User: The target is a bacterial acyl-CoA thioesterase.

Target sequence: MKVTLPITVVAFETDYGGVVSNTRYLEYIERGRYALLHQAGLWVEKTWQEIGVQPVVRQVQVDYLGFARHEEQLELTVDVAELRGARGVLSYELKRLSDGAVLMRAQQTIAFLNTQWRPVRVPEKFLTALTS

Starting minibinder sequence: HFIPYRVTTQPSGPAWEKLLEMIEKGTREESVEGEGPDAVAEFKELLWNGKLPYAVTVEIRPQ

Predicted complex (target, then binder):
Amino acid sequence: MKVTLPITVVAFETDYGGVVSNTRYLEYIERGRYALLHQAGLWVEKTWQEIGVQPVVRQVQVDYLGFARHEEQLELTVDVAELRGARGVLSYELKRLSDGAVLMRAQQTIAFLNTQWRPVRVPEKFLTALTS
Amino acid sequence: HFIPYRVTTQPSGPAWEKLLEMIEKGTREESVEGEGPDAVAEFKELLWNGKLPYAVTVEIRPQ
């Protein structure tokens, strides 16, 4: 599954010198992850209440490849790179629309834990919703 | 002009390392036993109080 989130850079997202700070790229990543989940009908709180599984981020890797500036139009693409066994991987790509430049790529590696914090296989609800 | 760099971030510390062992064993479909409950309790305490340490690695011009 893949989702695309348009982003227009606003003034408060930029630091001195007019470029987006690294922390804003992380915020874009989180917005993109929630957009992917919500498009698939998955809501974090409901999923915890219904099936007692919580994702834990084992690692985040972010490649910073270029700057974004105030009022540039960006596109964040979020893709399910892997979802099998007990492992999930989400991939992210941030592209500036004006010239097609890739400004950032990221991967998040996720394990799934039950309410006793024991590892579990990727829940069927996630497989059904995210792999169609 | 821009110099690419890579930042890798992950939880760290003894409580995380024990939890990660449980996760890795479960990923390989092994039973997770031993100090699991105590490690889980310690990890949850650190996370709840905002004291969980993280490791950050920076690579300039990654391959």

Reply: Every verdict on binding here rests on predicted structures, so both the structures and the outcomes are computed, not measured.

User: Binder T8, in the first strand, lies against target Q59. Which direction does predicted binding move with T8V?

Reply: Nowhere; it stays about flat. Valine keeps the contact with target Q59 and also reaches Q61. It has much the same branched shape as threonine, which suggests the hydroxyl matters little here. The starting design remains the incumbent, the best so far.

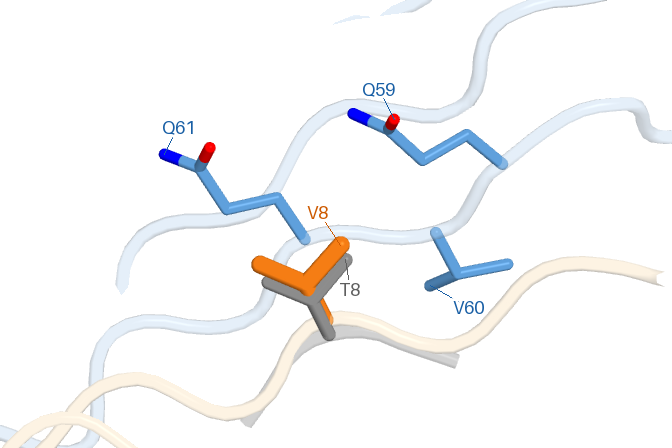
Binder T8V beside target Q59, V60 and Q61, with the old side chain gray, the new one orange and target residues blue. Dashes in these pictures mark polar contacts in a single prediction; the description keeps to bonds found in a majority of the models.

User: Binder E29, in a loop, forms a salt bridge with target R121. True or false: the E29D candidate would outperform the incumbent.

Reply: False, the two are predicted to tie, and the change is dropped. Aspartate keeps the charge but is a carbon shorter, and it makes no lasting contact with the target. The salt bridge therefore seems dispensable.

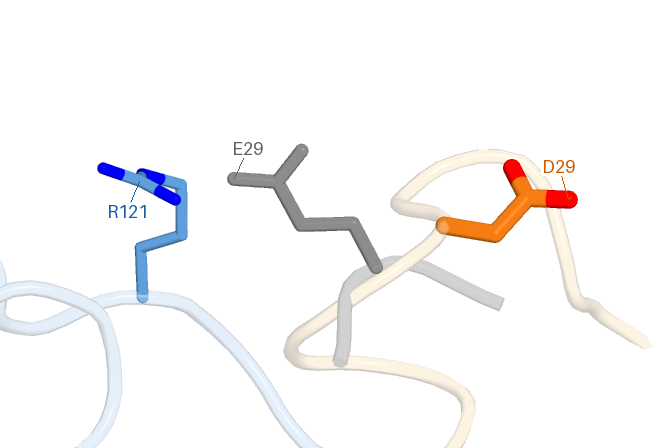
Binder E29D near target R121.

User: Binder V32, in a loop, hydrogen-bonds through its backbone to target R118, and binder F43, in the second helix, rests on target W117. Would you expect V32K with F43Y to loosen the binder's hold?

Reply: No, the predicted hold is essentially unchanged. Binder K32 only grazes target R118, while binder Y43 stays against target W117. The preserved aromatic contact may help explain why the pair is tolerated. Neither change is kept.

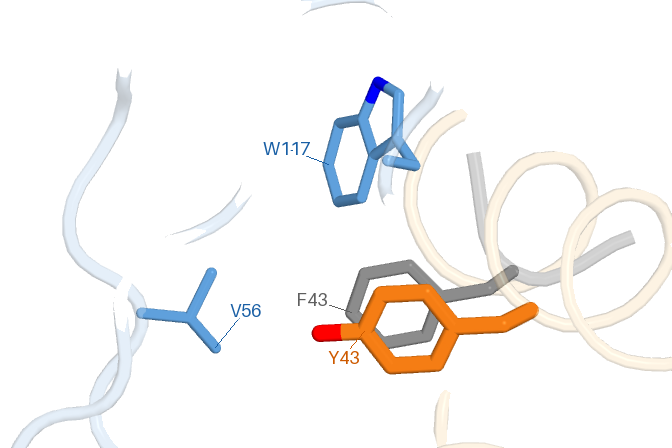
Binder F43Y with target V56 and W117.

User: Binder F2, in the opening loop, nestles against target Y64, L65, G66 and F67. Is the F2P candidate predicted to be the better binder?

Reply: No, it is predicted to be far worse, and F2 stays. The candidate cannot be placed reliably on the target, so its contacts are unknown. Proline's small ring probably cannot cover the largely hydrophobic patch that phenylalanine does, and it also restricts the backbone.

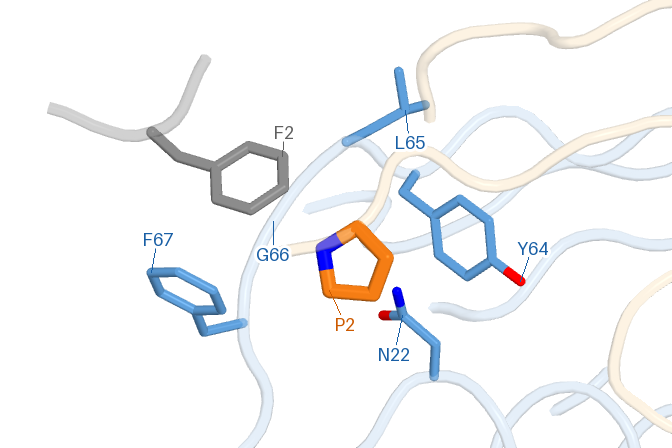
Binder F2P, laid onto the incumbent's pose, with target N22, Y64, L65, G66 and F67.

User: Back to binder F43 and its contact with target W117. Is the binder improved by F43Y alone?

Reply: It appears not; predicted binding is about the same, so the incumbent stands. Tyrosine meets target W117 as phenylalanine does, and its hydroxyl seems to add nothing. Since the paired candidate also ties, V32K looks roughly neutral too.

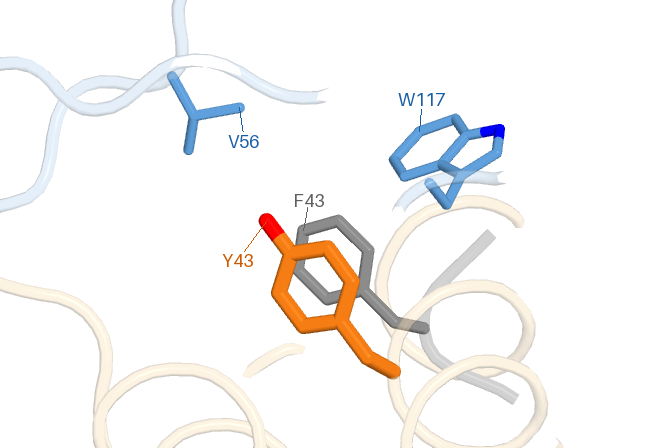
Binder F43Y as a single change, beside target V56 and W117.

User: Binder F2 covers target Y64 through F67, and binder T27, in the first helix, just brushes target A86. Does F2R with T27E hurt binding?

Reply: Yes, it hurts predicted binding badly, and both changes are discarded. No dependable bound arrangement emerges. Putting charged arginine on a hydrophobic patch is a plausible cause, in keeping with F2P, but T27E is not tested alone and may contribute.

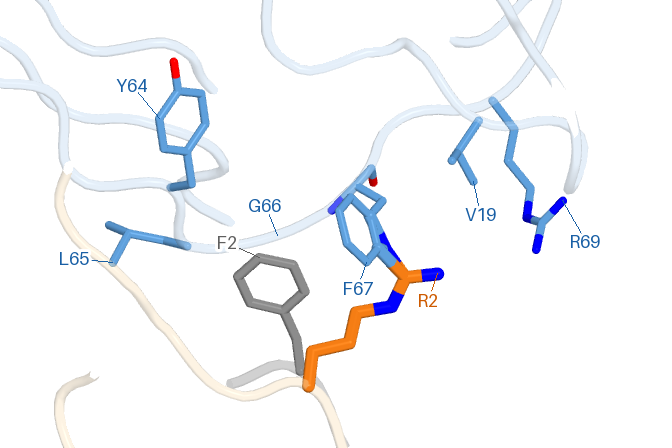
Binder F2R among target V19, Y64, L65, G66, F67 and R69.

User: Binder V7, in the first strand, pairs its backbone with that of target V62 and leans on target Y64. Which way does predicted binding move with V7L?

Reply: Steeply downward, so V7 stays. The prediction leaves the binder's position uncertain. Valine branches close to the backbone and suits a strand, whereas the longer leucine may crowd target Y64 and disturb the pairing. Being hydrophobic is apparently not enough here.

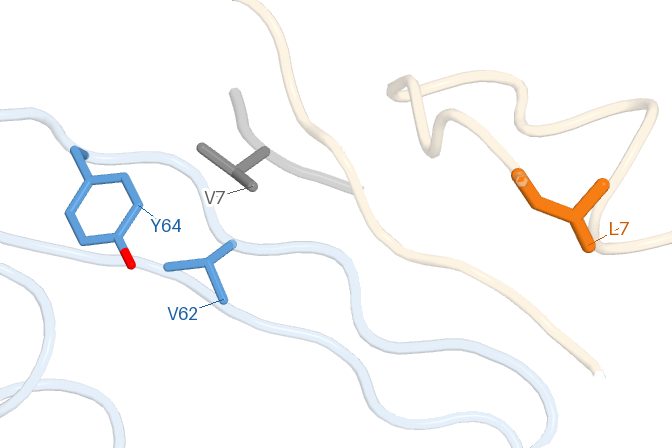
Binder V7L, superimposed on the incumbent's pose, with target V62 and Y64.

User: Binder G26, in the first helix, makes only glancing contact with target P119. True or false: G26V would outperform the incumbent.

Reply: True, it is predicted to do so by a wide margin, and it becomes the incumbent. Valine fits against target A86, P119, V120 and R121, and its backbone hydrogen-bonds to R121. Elsewhere, binder Q10 gains a hydrogen bond to target Q59, and the backbones of binder T27 and E35 bond to target R121 and R118, respectively. The side chain likely fills space that glycine leaves empty, helping the rest of the binder settle.

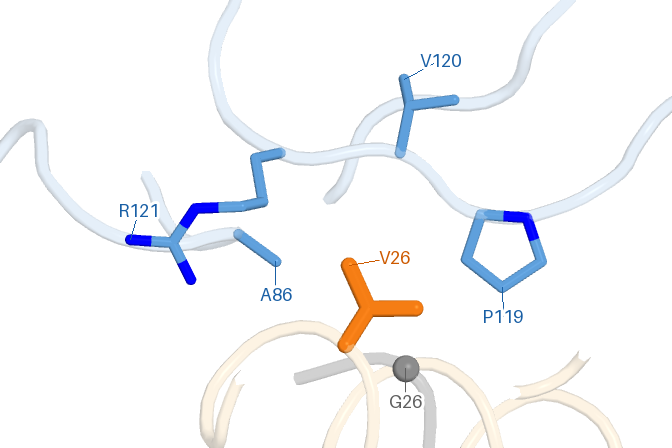
Binder G26V with target A86, P119, V120 and R121.

User: Binder L20, also in the first helix, sits against target R58. Would you expect L20M to loosen the new incumbent's hold?

Reply: No, the modelled hold is much the same, and L20 is retained. Methionine also touches target R58, probably because either nonpolar side chain can lie along arginine's hydrocarbon stem.

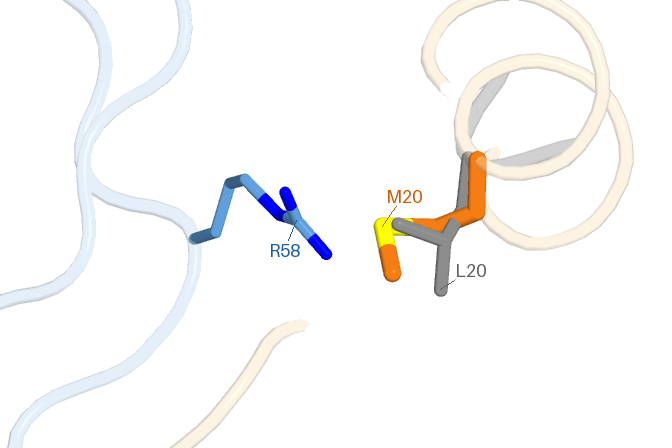
Binder L20M beside target R58.

User: Binder Y5, in the first strand, hydrogen-bonds to target N22 and meets target Y64 through both packing and backbone pairing. Is Y5F predicted to make a better binder?

Reply: No, it is predicted to be comparable and is not adopted. Phenylalanine keeps both interactions with target Y64 but lacks the hydroxyl for the bond to N22. That bond seems to contribute little.

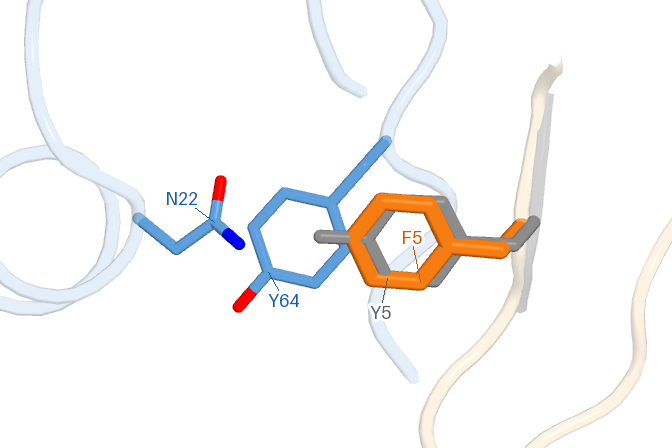
Binder Y5F with target N22 and Y64.

User: Further along that strand, binder Q10 touches target Q59 and hydrogen-bonds to it. Is the binder improved by Q10R?

Reply: It appears not; computed binding is level, and Q10 stays. Arginine preserves both interactions with target Q59, while binder I23 picks up contact with target R58. Either long polar side chain seems able to serve here.

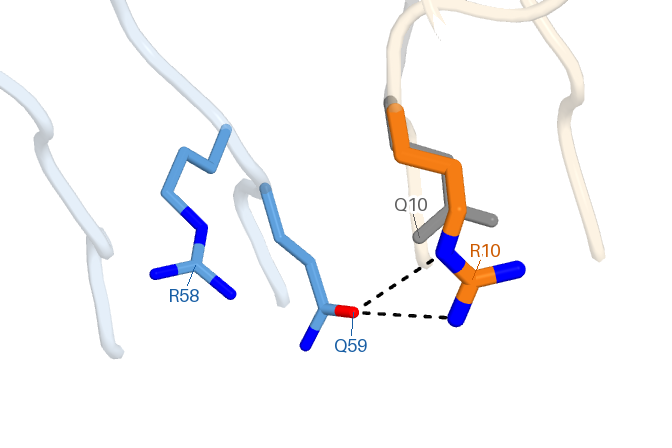
Binder Q10R near target R58 and Q59.

User: Binder M22, in the first helix, lies against target P119. Does M22L hurt binding?

Reply: No, predicted binding is essentially unchanged. Leucine still meets target P119, presumably offering its ring a similar nonpolar surface. The incumbent keeps M22.

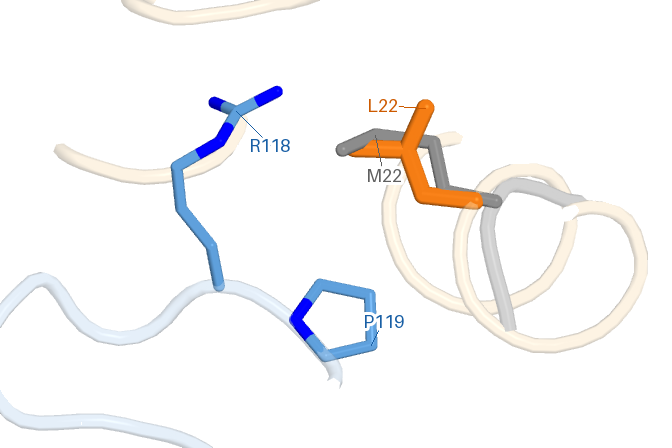
Binder M22L with target R118 and P119.

User: Binder V26 sits among target A86, P119, V120 and R121, with a backbone hydrogen bond to R121. Which direction does predicted binding move with V26F?

Reply: Far downward, so valine is kept. The candidate has no trustworthy placement on the target. With glycine and phenylalanine both well behind valine, the likely explanation is a space of limited size, which one leaves vacant and the other overfills.

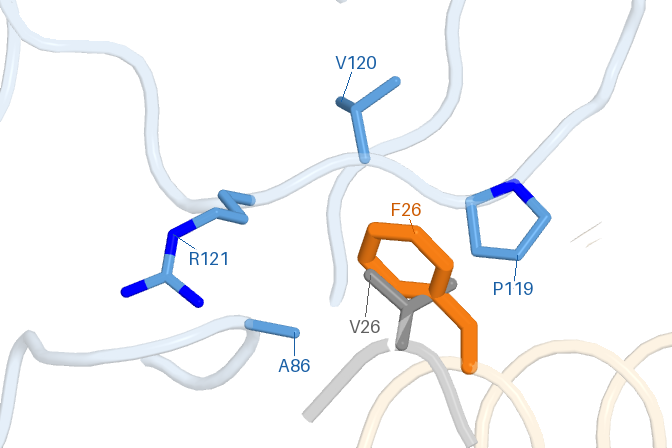
Binder V26F with target A86, P119, V120 and R121.

User: Binder I23, in the first helix, contacts target A111 and P119. True or false: the I23P candidate would outperform the incumbent.

Reply: False, it is expected to underperform severely, and I23 stays. How it would sit on the target is unresolved. Proline lacks the backbone hydrogen that a helix needs, so it probably distorts this one as well as removing isoleucine's hydrophobic contacts.

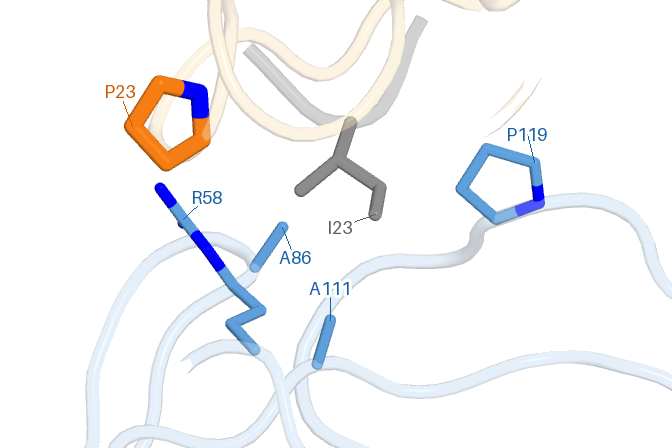
Binder I23P, overlaid on the incumbent's pose, with target R58, A86, A111 and P119.

User: Earlier in that helix, binder W16 rests against target R58. Would you expect W16N to loosen the hold?

Reply: Yes, the predicted hold loosens, and the change is rejected. Asparagine makes no consistent target contact. The hydrogen bond from binder Q10 to target Q59 also disappears, as does the salt bridge from binder E24 to target R58. Tryptophan's broad ring may steady that arginine and so support the interactions around it.

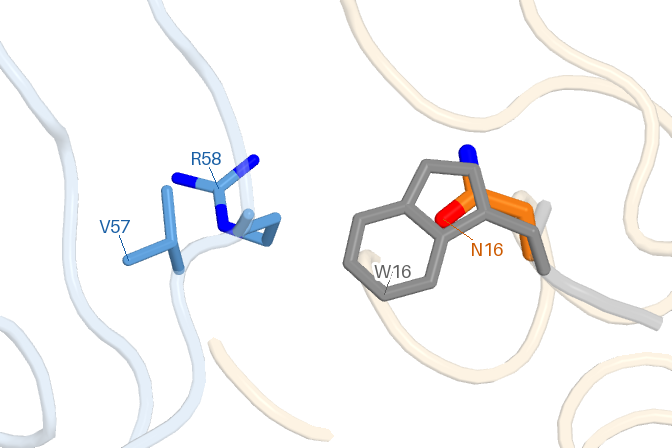
Binder W16N beside target V57 and R58.

User: In the incumbent, binder E29 lies along target R121 and forms a salt bridge with it. Is the E29Y candidate predicted to be the better binder?

Reply: No, it is predicted to be much worse, so E29 remains. There is no reliable bound structure to explain the drop. Losing the salt bridge is unlikely to be the whole reason, since E29D loses it harmlessly in the starting design. Tyrosine's bulk or the missing negative charge may matter more.

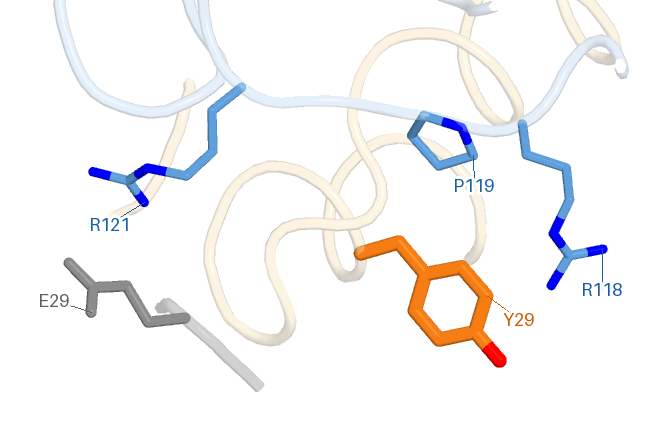
Binder E29Y, placed on the incumbent's pose, with target R118, P119 and R121.

User: Binder R61, in a loop near the end of the chain, has no regular contact with the target. Is the binder improved by R61L?

Reply: It appears so; predicted binding improves, and this candidate becomes the incumbent, with G26V still in place. Leucine settles against target D63. Aspartate is an unusual partner for leucine, so the contact does not fully explain the gain, though a shorter, less flexible side chain may sit more steadily here.

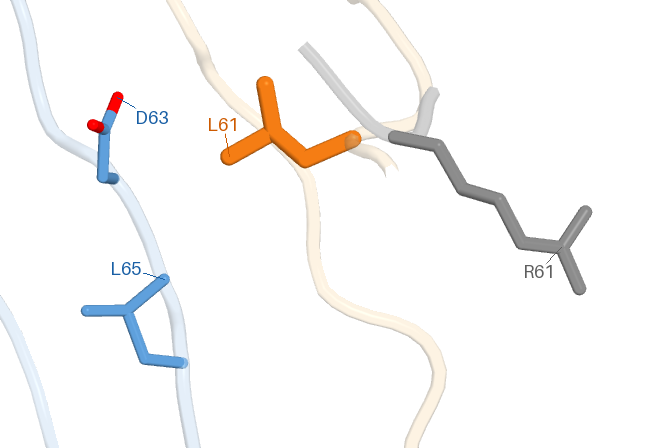
Binder R61L near target D63 and L65.

User: Binder T27, in the first helix, has a backbone hydrogen bond to target R121, and binder L47, in the second, touches target W117. Does T27D with L47Y hurt binding?

Reply: No, it helps in the prediction, and both changes join the incumbent. Binder D27 keeps the bond to target R121, and it now contacts target A86 and hydrogen-bonds to that residue's backbone. Binder Y47 spans target V56 and W117. A short hydrogen-bond acceptor and a wider aromatic surface could each help, but their contributions cannot be separated.

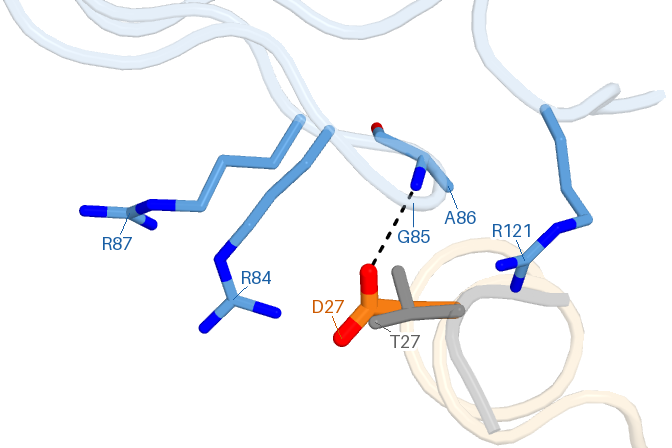
Binder T27D with target R84, G85, A86, R87 and R121.

User: Binder Y5 bonds to target N22 and both pairs with and packs against target Y64, while binder W16 lies on target R58. Which way does predicted binding move with Y5M and W16D together?

Reply: Sharply downward, and neither is kept. Binder M5 retains only the backbone pairing with target Y64, and binder D16 forms a salt bridge with target R58. Binder M22 and I23 gain contact with target R118 and R58, respectively, and the backbone of binder G36 bonds to target R118. However, binder P4, L19 and L20 lose their respective contacts with target L65, L113 and R58. The new interactions apparently cannot make up for removing two aromatic rings, though neither change can be blamed alone.

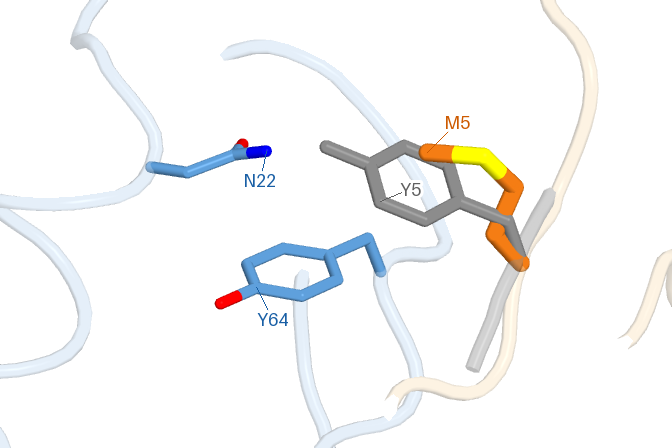
Binder Y5M with target N22 and Y64.

User: Which design is best overall?

Reply: The one carrying G26V, T27D, L47Y and R61L. It is predicted to bind far better than the start, and its interface is modelled with confidence.

Final sequence: HFIPYRVTTQPSGPAWEKLLEMIEKVDREESVEGEGPDAVAEFKELYWNGKLPYAVTVEILPQ

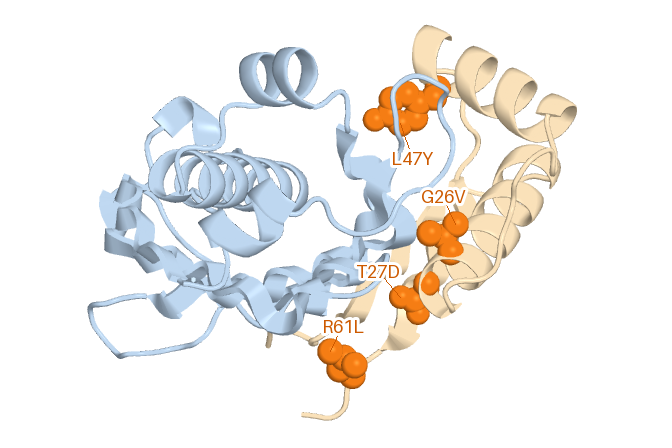
The whole final complex, with the target pale blue, the binder pale orange and the side chains that differ from the start as orange spheres.

User: What does this target want from a binder?

Reply: The predictions favor a binder strand whose positions 5, 7 and 9 pair with the backbones of target Y64, V62 and V60. They favor valine at binder position 7, either tyrosine or phenylalanine at 5, and phenylalanine at 2 to cover target Y64 through F67.

In the binder's first helix, they favor a compact hydrophobic side chain at 26, where valine beside target A86 and P119 gives the largest predicted gain. Binder W16 lies on target R58, and binder I23 on target A111 and P119. In the second helix, binder V40, F43, K44, Y47 and W48 gather around target W117. Binder D27 and Y47 are favored as a pair, and leucine is favored over arginine at binder position 61.

Modest swaps at binder positions 8, 10, 20, 22 and 43 make little predicted difference, and either acidic residue serves at 29. The changes to avoid in the binder are proline at 2 or 23, leucine at 7, a bulky ring at 26 or 29, and a small polar residue in place of W16.